A nanobody against D,D-heptose 1,7-bisphosphate phosphatase

The target is D,D-heptose 1,7-bisphosphate phosphatase from Oceanospirillales, and the binder is a nanobody of 122 residues.

Target sequence: MPSAQKLVILDRDGVINQDSDAYVKSLDEWIPYTSSIHAIARLSKAGFTVAVATNQSGISRGYYAIATLEAMHSRLHQLVSQAGGKIAYVAVCPHGPDDNCECRKPKPGLLDEIRHALQLETLEGSWMVGDSLRDLEAGESRGCQPILVRTGKGRLTEAQGKGLENVRVFENLQAFTDWLLSK

Starting nanobody: QVQLVESGGGVVQAGGSLRLSCAASGSTFRNSVLAWYRQAPGNVRRLVAAIPPDGGGANYEDSVRGRFTISRDNAENTVSLQMNSLKPEDTAIYYCNVQTFSRSGPSFWQSWGQGTQVTVSS

Here is the predicted structure of the unmutated complex.
């Protein structure tokens, strides 16, 4: 049974794969960080459950189809599996900022979906890894320990400084994994 | 469950026009992104045009911008693609696509039509 203390929830863009100001709209544009794939595998091998929570407003904007997103996530699962790891769940919000949904981060709906899928009573004590403030706020609203990585938008987020008083910051997912597994 | 039926395909000379239509049954297009995709022989299915549910601007593949116009009629549950100034490279099977979203959560669904052939002769 997974437990919240052994759960790591990841943002996708800017944490697992290169971010894009023009959206990641096709499998060709989806470029994973090799170090992040290996970090996920290391977390899995150490007994952590890894899940993904991603805002994908390109769906509601019509920039790409659900099938395109599914192809990206199939490749992600394949790469992680080839490295000896597993992603237990991928939660996707297809809405834009004006759609008044409950799932787009910083709202916690994707985290609630992950909790239900993993059959957990709480996310308290889990880890939320992101490159933007909205990731950290979503996690904090459910008792996750916030982690900022400097990949993607992370350096901009760190430079803005707001809301980061007790947030640990790492260069990338691999550096966080090194730290977490050394404790 | 949405069933989609495309119509309006056919053979046309370069420079001509066609209008594709796609009608839905089973549910409304509310909260749906409506799109046309096409698949040329030997290629993957690719986005041609999409129109969001709430009056956001339509999005077009670069090669069709200015020539094609996507429109939706929510009262009739139809989406249309007006194709002007057609070129031989527009020859493909054209597919209607509907992506429907849950109002409150992250769930979404999609449906595809059977496709309609468009052939543009020189």
């Amino acid at each position: 049974m997974p437990s919240a203390q052994k759960l790591v929830i990841l943002d996708r863009d800017g944490v697992i794969n290169q971010d894009s100001d023009a959206y990641v709209k096709s499998l060709d544009e989806w470029i994973p960080y090799t170090s992040s794939i290996h970090a996920i595998a290391r977390l899995s091998k150490a007994g952590f459950t890894v899940a993904v929570a991603t805002n994908q407003s390109g769906i509601s904007r019509g920039y790409y189809a659900i099938a395109t997103l599914e192809a990206m996530h199939s490749r992600l699962h394949q790469l992680v599996s080839q490295a000896g790891g597993k992603i237990a769940y991928v939660a996707v919000c297809p809405h834009g900022p004006d759609d008044n949904c409950e799932c787009r981060k910083p709202k916690p709906g994707l985290l609630d979906e992950i909790r239900h899928a993993l059959q957990l009573e709480t996310l308290e004590g889990s880890w939320m890894v992101g490159d933007s403030l909205r990731d950290l706020e979503a996690g904090e609203s459910r008792g996750c320990q916030p982690i900022l990585v400097r990949t993607g938008k992370g350096r901009l987020t760190e430079a803005q400084g707001k809301g980061l008083e007790n947030v640990r910051v790492f260069e990338n997912l691999q550096a966080f994994t090194d730290w977490l597994l050394s404790k | 469950q949405v069933q989609l039926v495309e119509s309006g395909g056919g053979v046309v000379q370069a420079g001509g026009s066609l209008r594709l239509s796609c009608a839905a049954s089973g549910s409304t297009f509310r909260n749906s992104v409506l799109a046309w995709y096409r698949q040329a022989p030997g290629n993957v299915r690719r986005l041609v045009a999409a129109i969001p549910p709430d009056g956001g601007g339509a999005n077009y593949e670069d090669s069709v911008r200015g020539r094609f116009t996507i429109s939706r009629d929510n009262a009739e549950n139809t989406v249309s693609l007006q194709m002007n100034s057609l070129k031989p490279e527009d020859t493909a099977i054209y597919y209607c696509n509907v992506q429907t979203f849950s109002r409150s959560g992250p769930s979404f669904w999609q449906s595809w039509g059977q496709g309609t052939q468009v052939t543009v002769s020189s």

The site on the target includes a stretch of helix and loop from I59 to E70, the strand residue V92, a loop running from P94 to C103, and the helical residues L110 and E113. All structures and binding outcomes described here are computed, not measured.

Each round edits the baseline, meaning the best design so far. Edited positions always belong to the binder, and numbering is sequential along each chain, with no antibody scheme applied.

Round 1 changes L to M at position 34, Q to D at position 99 and F to L at position 108. Introduced together, these edits lower the predicted affinity. Neither design can be placed reliably on the target, so contacts offer no explanation.

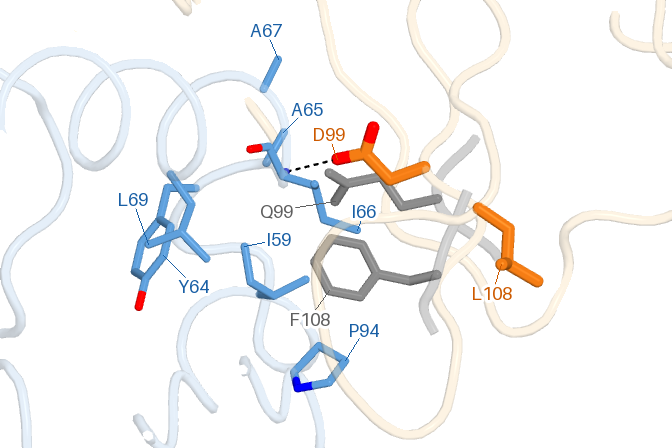
Q to D at position 99 and F to L at position 108, with old side chains gray, new ones orange, and target residues, including I59, I66 and P94, blue. Throughout, dashed lines are the polar contacts of just the one model drawn; the text goes by what most predictions agree on, which may be fewer bonds.

Round 2 changes F to G at position 101 and Q to K at position 110, both in CDR3. Of the baseline and this variant, the better predicted binder is the baseline. With the binding geometry still uncertain, the cause is unknown.

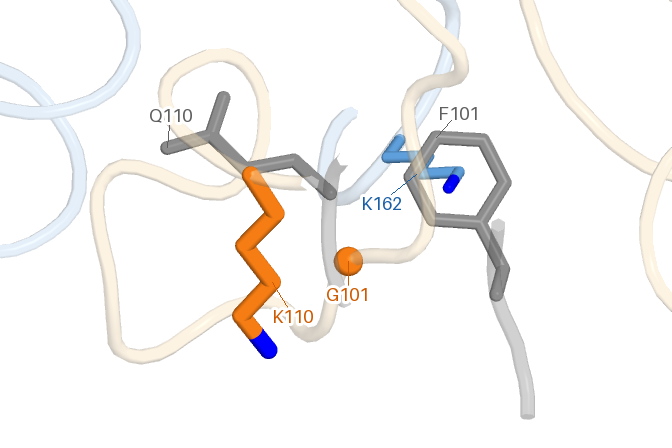
F to G at position 101 and Q to K at position 110, with target K162 drawn and the old binder laid onto the new pose.

Round 3 changes P to E at position 106. For this binder, the edit is predicted to be neutral. Trading the rigid proline ring for a flexible acidic side chain leaves the complex as poorly defined as before, and the starting design remains the baseline.

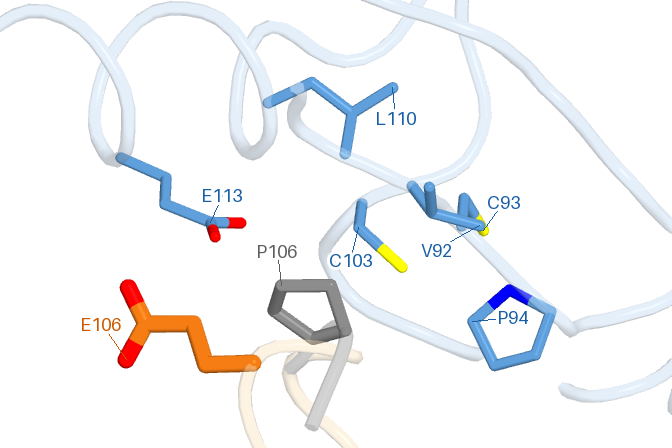
P to E at position 106, with target P94, C103, L110 and E113.

Round 4 changes S to N at position 102 and F to I at position 108. Against the target, this form is expected to perform worse than the baseline. Again there is no dependable interface from which to read a reason.

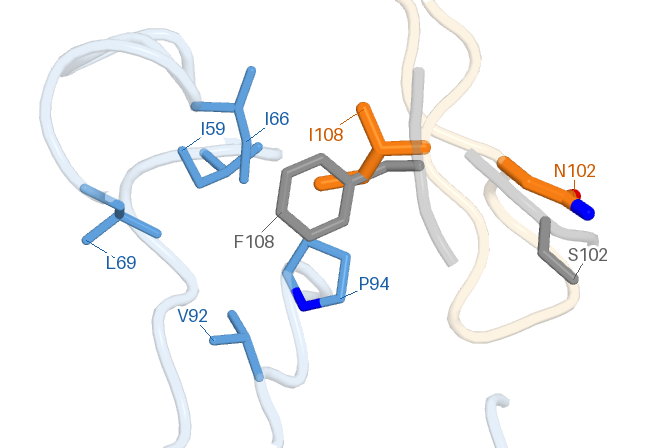
S to N at position 102 and F to I at position 108, with target I66, L69, V92 and P94.

Round 5 changes P to S at position 106. The modelled result is greatly improved binding. The nanobody now takes a well-defined position, with its S106 resting against target C103 and hydrogen bonding to target E113. Removing proline seems insufficient alone, since glutamate brings no gain here. More likely the small hydroxyl suits the carboxylate of E113, which another acid would repel. This variant becomes the baseline.

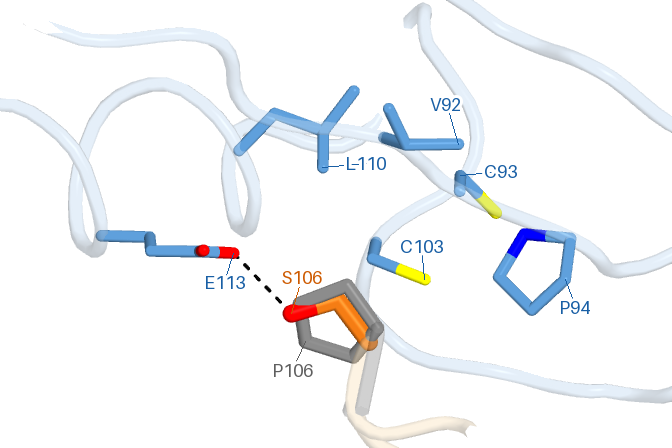
P to S at position 106, with target P94, C103, L110 and E113.

Round 6 changes A to P at position 50 and F to I at position 101. Carrying both, the nanobody is predicted to bind far worse than the baseline. Beforehand, A50 in CDR2 lies against target G62, and F101 against target S60 and P94; afterwards, no reliable arrangement emerges. Proline may distort the backbone and isoleucine may replace a flat ring poorly, but the effects cannot be separated.

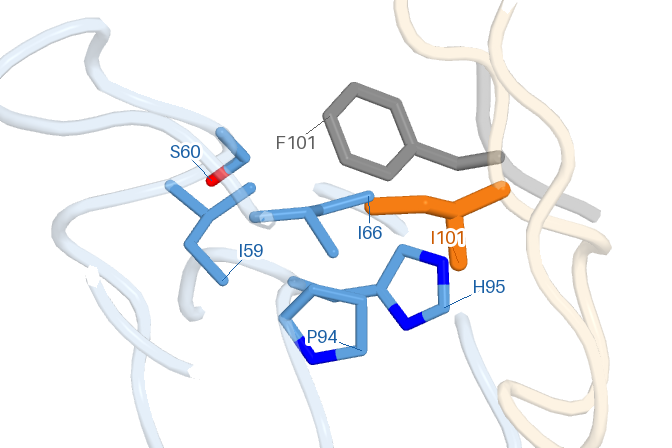
F to I at position 101, with target S60, P94 and H95.

Round 7 changes F to N at position 101 and S to T at position 102. The pair gives a severely compromised predicted affinity. In the baseline, F101 meets target S60 and P94 while S102 makes a backbone hydrogen bond to target H95. The variant has no settled placement. Exchanging a broad aromatic face for a small amide is a plausible cause, although the branched threonine may contribute.

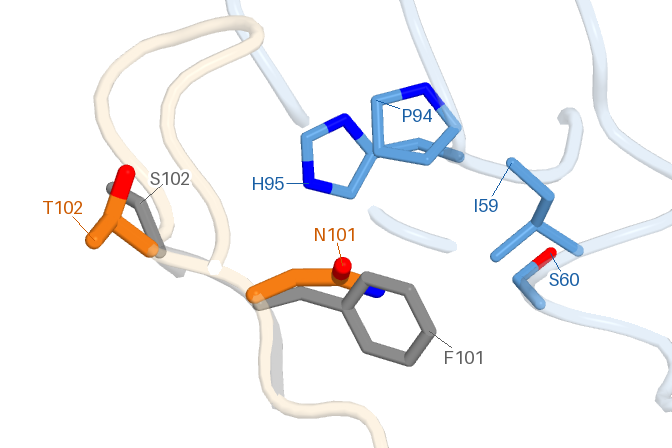
F to N at position 101 and S to T at position 102, with target S60, P94 and H95.

Round 8 changes G to M at position 105. Between baseline and variant, the prediction favors the baseline. G105 only grazes target H95 and C103, whereas M105 makes a backbone hydrogen bond to H95, so the contacts do not account for the decline. The loop may need the backbone freedom of glycine.

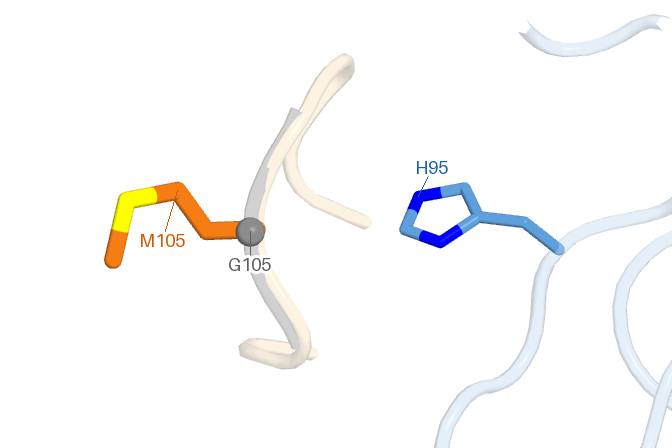
G to M at position 105, with target H95.

Round 9 changes Q to T at position 99, S to G at position 104 and S to A at position 106. Together they strongly hinder modelled binding. In the baseline, Q99 hydrogen bonds to the backbone of target I59 and I66, S104 pairs backbone to backbone with target E102, and S106 bonds to target E113. The variant cannot be positioned with confidence. Alanine lacks the hydroxyl, threonine has less reach and glycine loosens a loop, so any of them could be responsible.

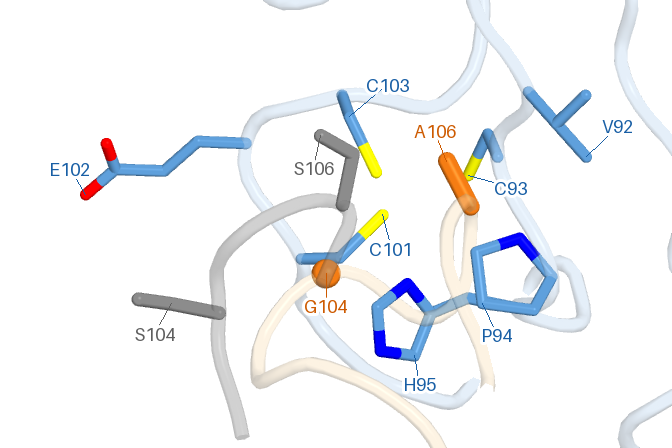
S to G at position 104 and S to A at position 106, with target H95, E102 and C103, the variant laid onto the earlier design's pose.

Round 10 changes S to T at position 104 and Q to D at position 110. This form is predicted to perform better than the baseline. T104 keeps the backbone pairing with target E102 and now also leans on that residue, plausibly through its added methyl group. Q110 touches target I66 and A67, while the shorter D110 keeps only I66. Elsewhere, binder G105 gains a backbone hydrogen bond to target H95, and binder F108 reaches target L69. Neither edit can claim the credit alone, and both enter the baseline.

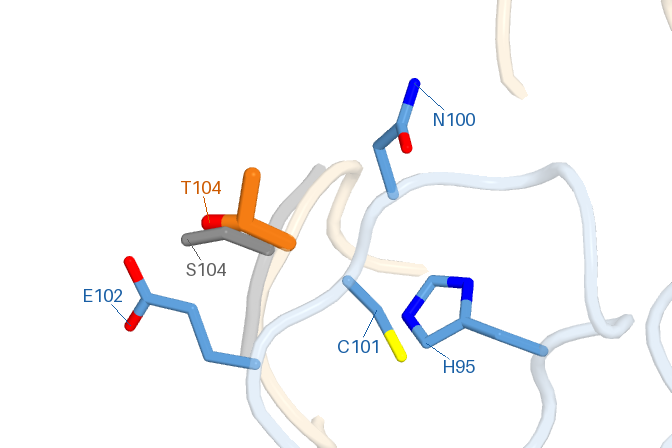
S to T at position 104, with target H95, N100, C101 and E102.

Round 11 changes T to S at position 100. The computed result is essentially unaltered binding. Neither side chain holds a steady contact with the target, which may explain the tolerance, although binder W112 loses its contact with target A65. The baseline keeps T100.

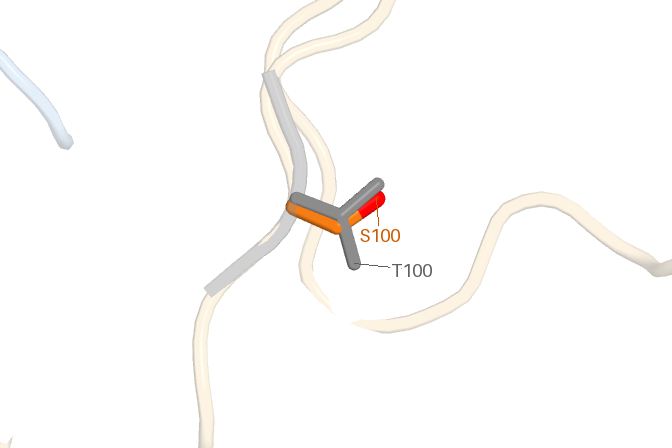
T to S at position 100, with no target residue close enough to be drawn.

Round 12 changes T to S at position 100, S to P at position 106 and D to Q at position 110. With these edits, the nanobody is expected to bind far worse than the baseline. Its placement becomes uncertain, where before S106 engaged target C103 and E113, and D110 touched target I66. Proline is the likeliest cause, since S100 is neutral alone and Q110 is present in the well-defined complex of round 5.

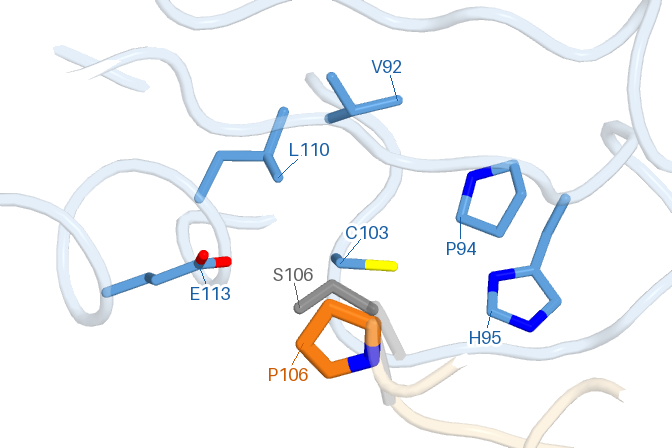
S to P at position 106, with target P94, C103, L110 and E113.

Round 13 changes S to M at position 102. Introduced alone, the edit reduces predicted affinity. The backbone hydrogen bond to target H95 survives, but binder V33 leaves target G62, Q99 loses its bond to target I59, and T104 loses its backbone pairing with target E102. The longer side chain appears to shift the binder without adding a contact of its own.

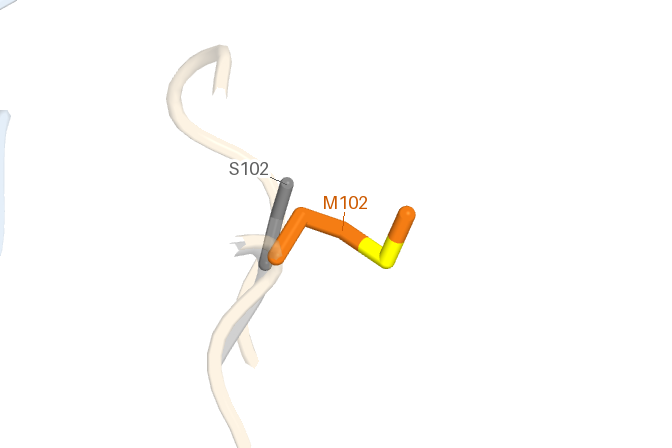
S to M at position 102, with no target residue near enough to appear.

Round 14 changes A to Y at position 50. Of the two designs, the baseline is by far the better predicted binder. A50 sits against target G62, and with tyrosine there is no trustworthy model of the complex. Glycine lets a partner come very close to the backbone, probably leaving room for a methyl group but not a phenol ring.

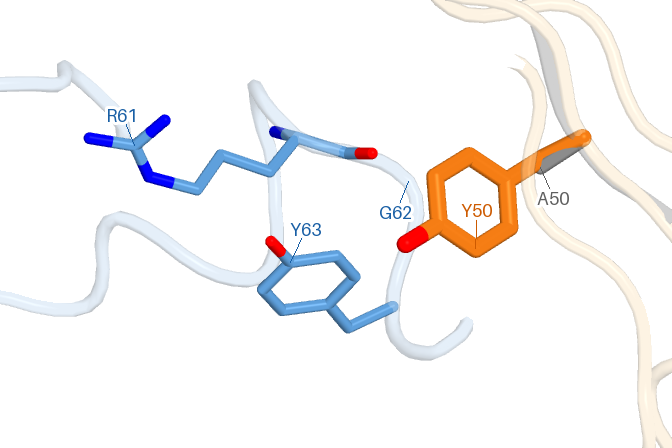
A to Y at position 50, with target R61, G62 and Y63, the variant laid onto the earlier design's pose.

Round 15 changes A to T at position 58, Q to N at position 99 and F to M at position 108. The combination greatly helps predicted binding. Position 58 has no lasting target contact before or after. N99 still lies against target A65 and I66 and bonds to the I66 backbone, but lacks glutamine's bonds to target I59 and Y64. M108 keeps target I66, V92 and P94 and gives up L69.

Nearby, binder D110 gains a hydrogen bond to the backbone of target A67, while approaching the like charge of target E70. Binder W112 also meets A67, and binder L47 and N59 withdraw from target Y63. A shorter amide and a more pliable hydrophobic side chain may let the nanobody settle toward A67, though no edit is tested alone. All three pass into the baseline.

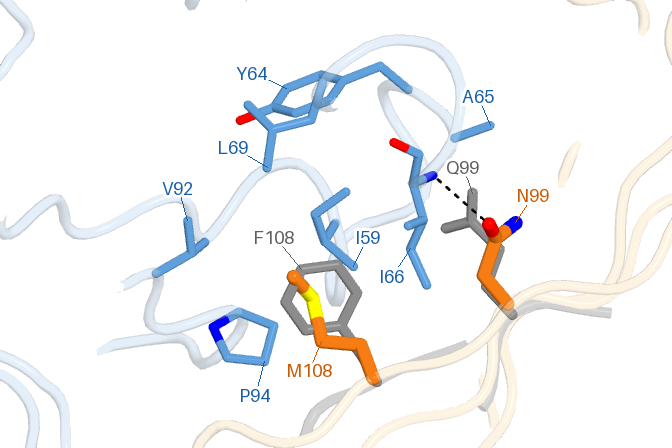
Q to N at position 99 and F to M at position 108, with target A65, I66, V92 and P94.

Round 16 changes V to L at position 33, N to D at position 59 and R to N at position 103. In the prediction, this form performs far worse than the baseline. V33 touches target S60 and G62, whereas L33 touches G62, Y64 and A65. D59 loses a faint contact with target G62 and Y63. N103 replaces arginine's glancing contacts with target H95, D99 and C101 by a backbone hydrogen bond to H95. Binder G105 loses its own bond to H95, and binder F101 gains target I59. These exchanges do not clearly explain so large a loss, though a more negative binder may suit this acidic site poorly.

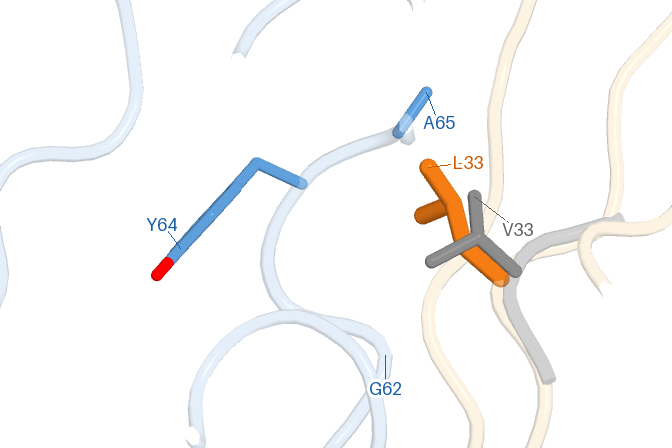
V to L at position 33, with target G62, Y64 and A65, the old binder laid onto the new pose.

Round 17 changes T to Q at position 100 and F to S at position 101. The modelled outcome is badly impaired binding. Position 100 merely brushes target I66 either way. F101 presses on target S60, P94 and H95, while S101 scarcely reaches the latter two. Binder N99 loses its contact with target A65 and its bond to I66, and binder G105 its bond to H95. New contacts, from binder N59 to target Y63 and binder D110 to the I66 backbone, apparently fail to compensate. The missing ring is the probable cause.

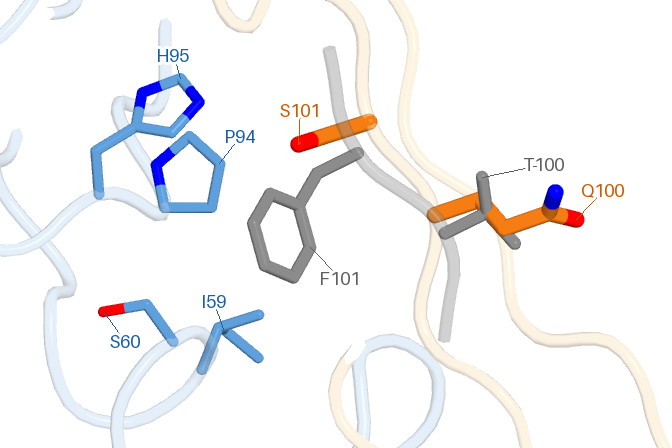
T to Q at position 100 and F to S at position 101, with target S60, P94 and H95.

Round 18 changes F to G at position 101. Carrying this edit, the nanobody is predicted to bind far worse than the baseline. Without the ring that spans target S60, P94 and H95, it has no clear seat on the target. This single edit isolates the importance of F101 and agrees with every earlier variant that replaces it.

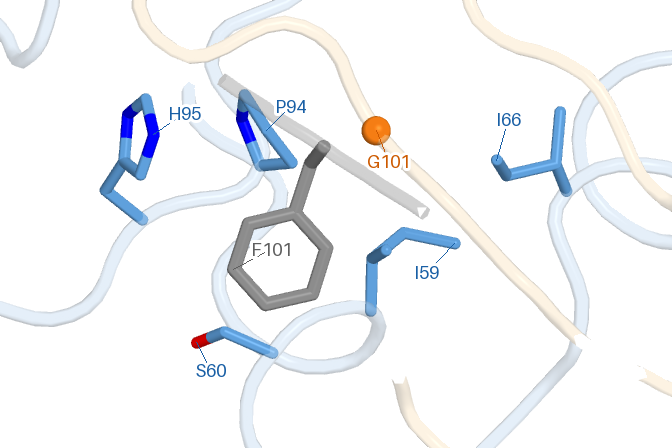
F to G at position 101, with target S60, P94 and H95.

The best design overall comes from round 15. It carries T58, N99, T104, S106, M108 and D110, has a confidently modelled interface, and is predicted to bind far better than the starting nanobody.

Final sequence: QVQLVESGGGVVQAGGSLRLSCAASGSTFRNSVLAWYRQAPGNVRRLVAAIPPDGGGTNYEDSVRGRFTISRDNAENTVSLQMNSLKPEDTAIYYCNVNTFSRTGSSMWDSWGQGTQVTVSS

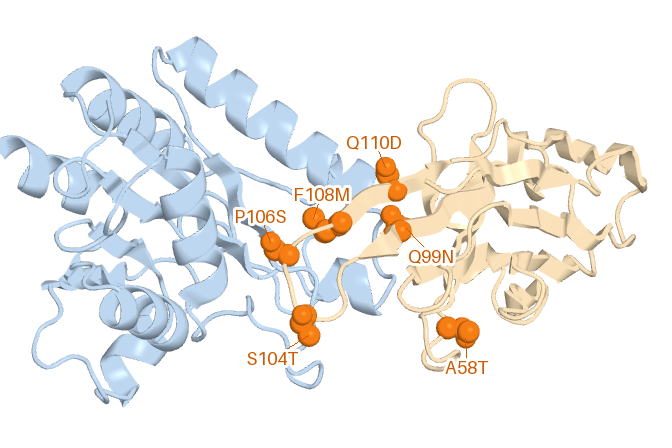
The whole final complex, with the target pale blue, the binder pale orange and the side chains that differ from the start as orange spheres.

The predictions favor a binder whose CDR3 carries most of the interface. The clearest preferences are a small hydroxyl at position 106, facing target C103 and E113, and a phenylalanine ring at position 101, against target S60, P94 and H95. Supported only in combination are a short amide at 99 and aspartate at 110, bonding to the backbone of target I66 and A67 respectively, threonine at 104 beside target E102, and a flexible hydrophobic side chain at 108 against target I66, V92 and P94. Small residues are favored at 102 and 105, which make backbone hydrogen bonds to target H95, and at 50, which joins binder V33 over target G62. The binder's framework residues Y37 and W112 complete the interface around target A65.

The predictions argue against proline or glutamate at 106, loss of the ring at 101, and added bulk at 50, 102 or 105. They also caution against judging an edit by its own contacts, since a design can gain a hydrogen bond and fare worse, or give one up and fare better.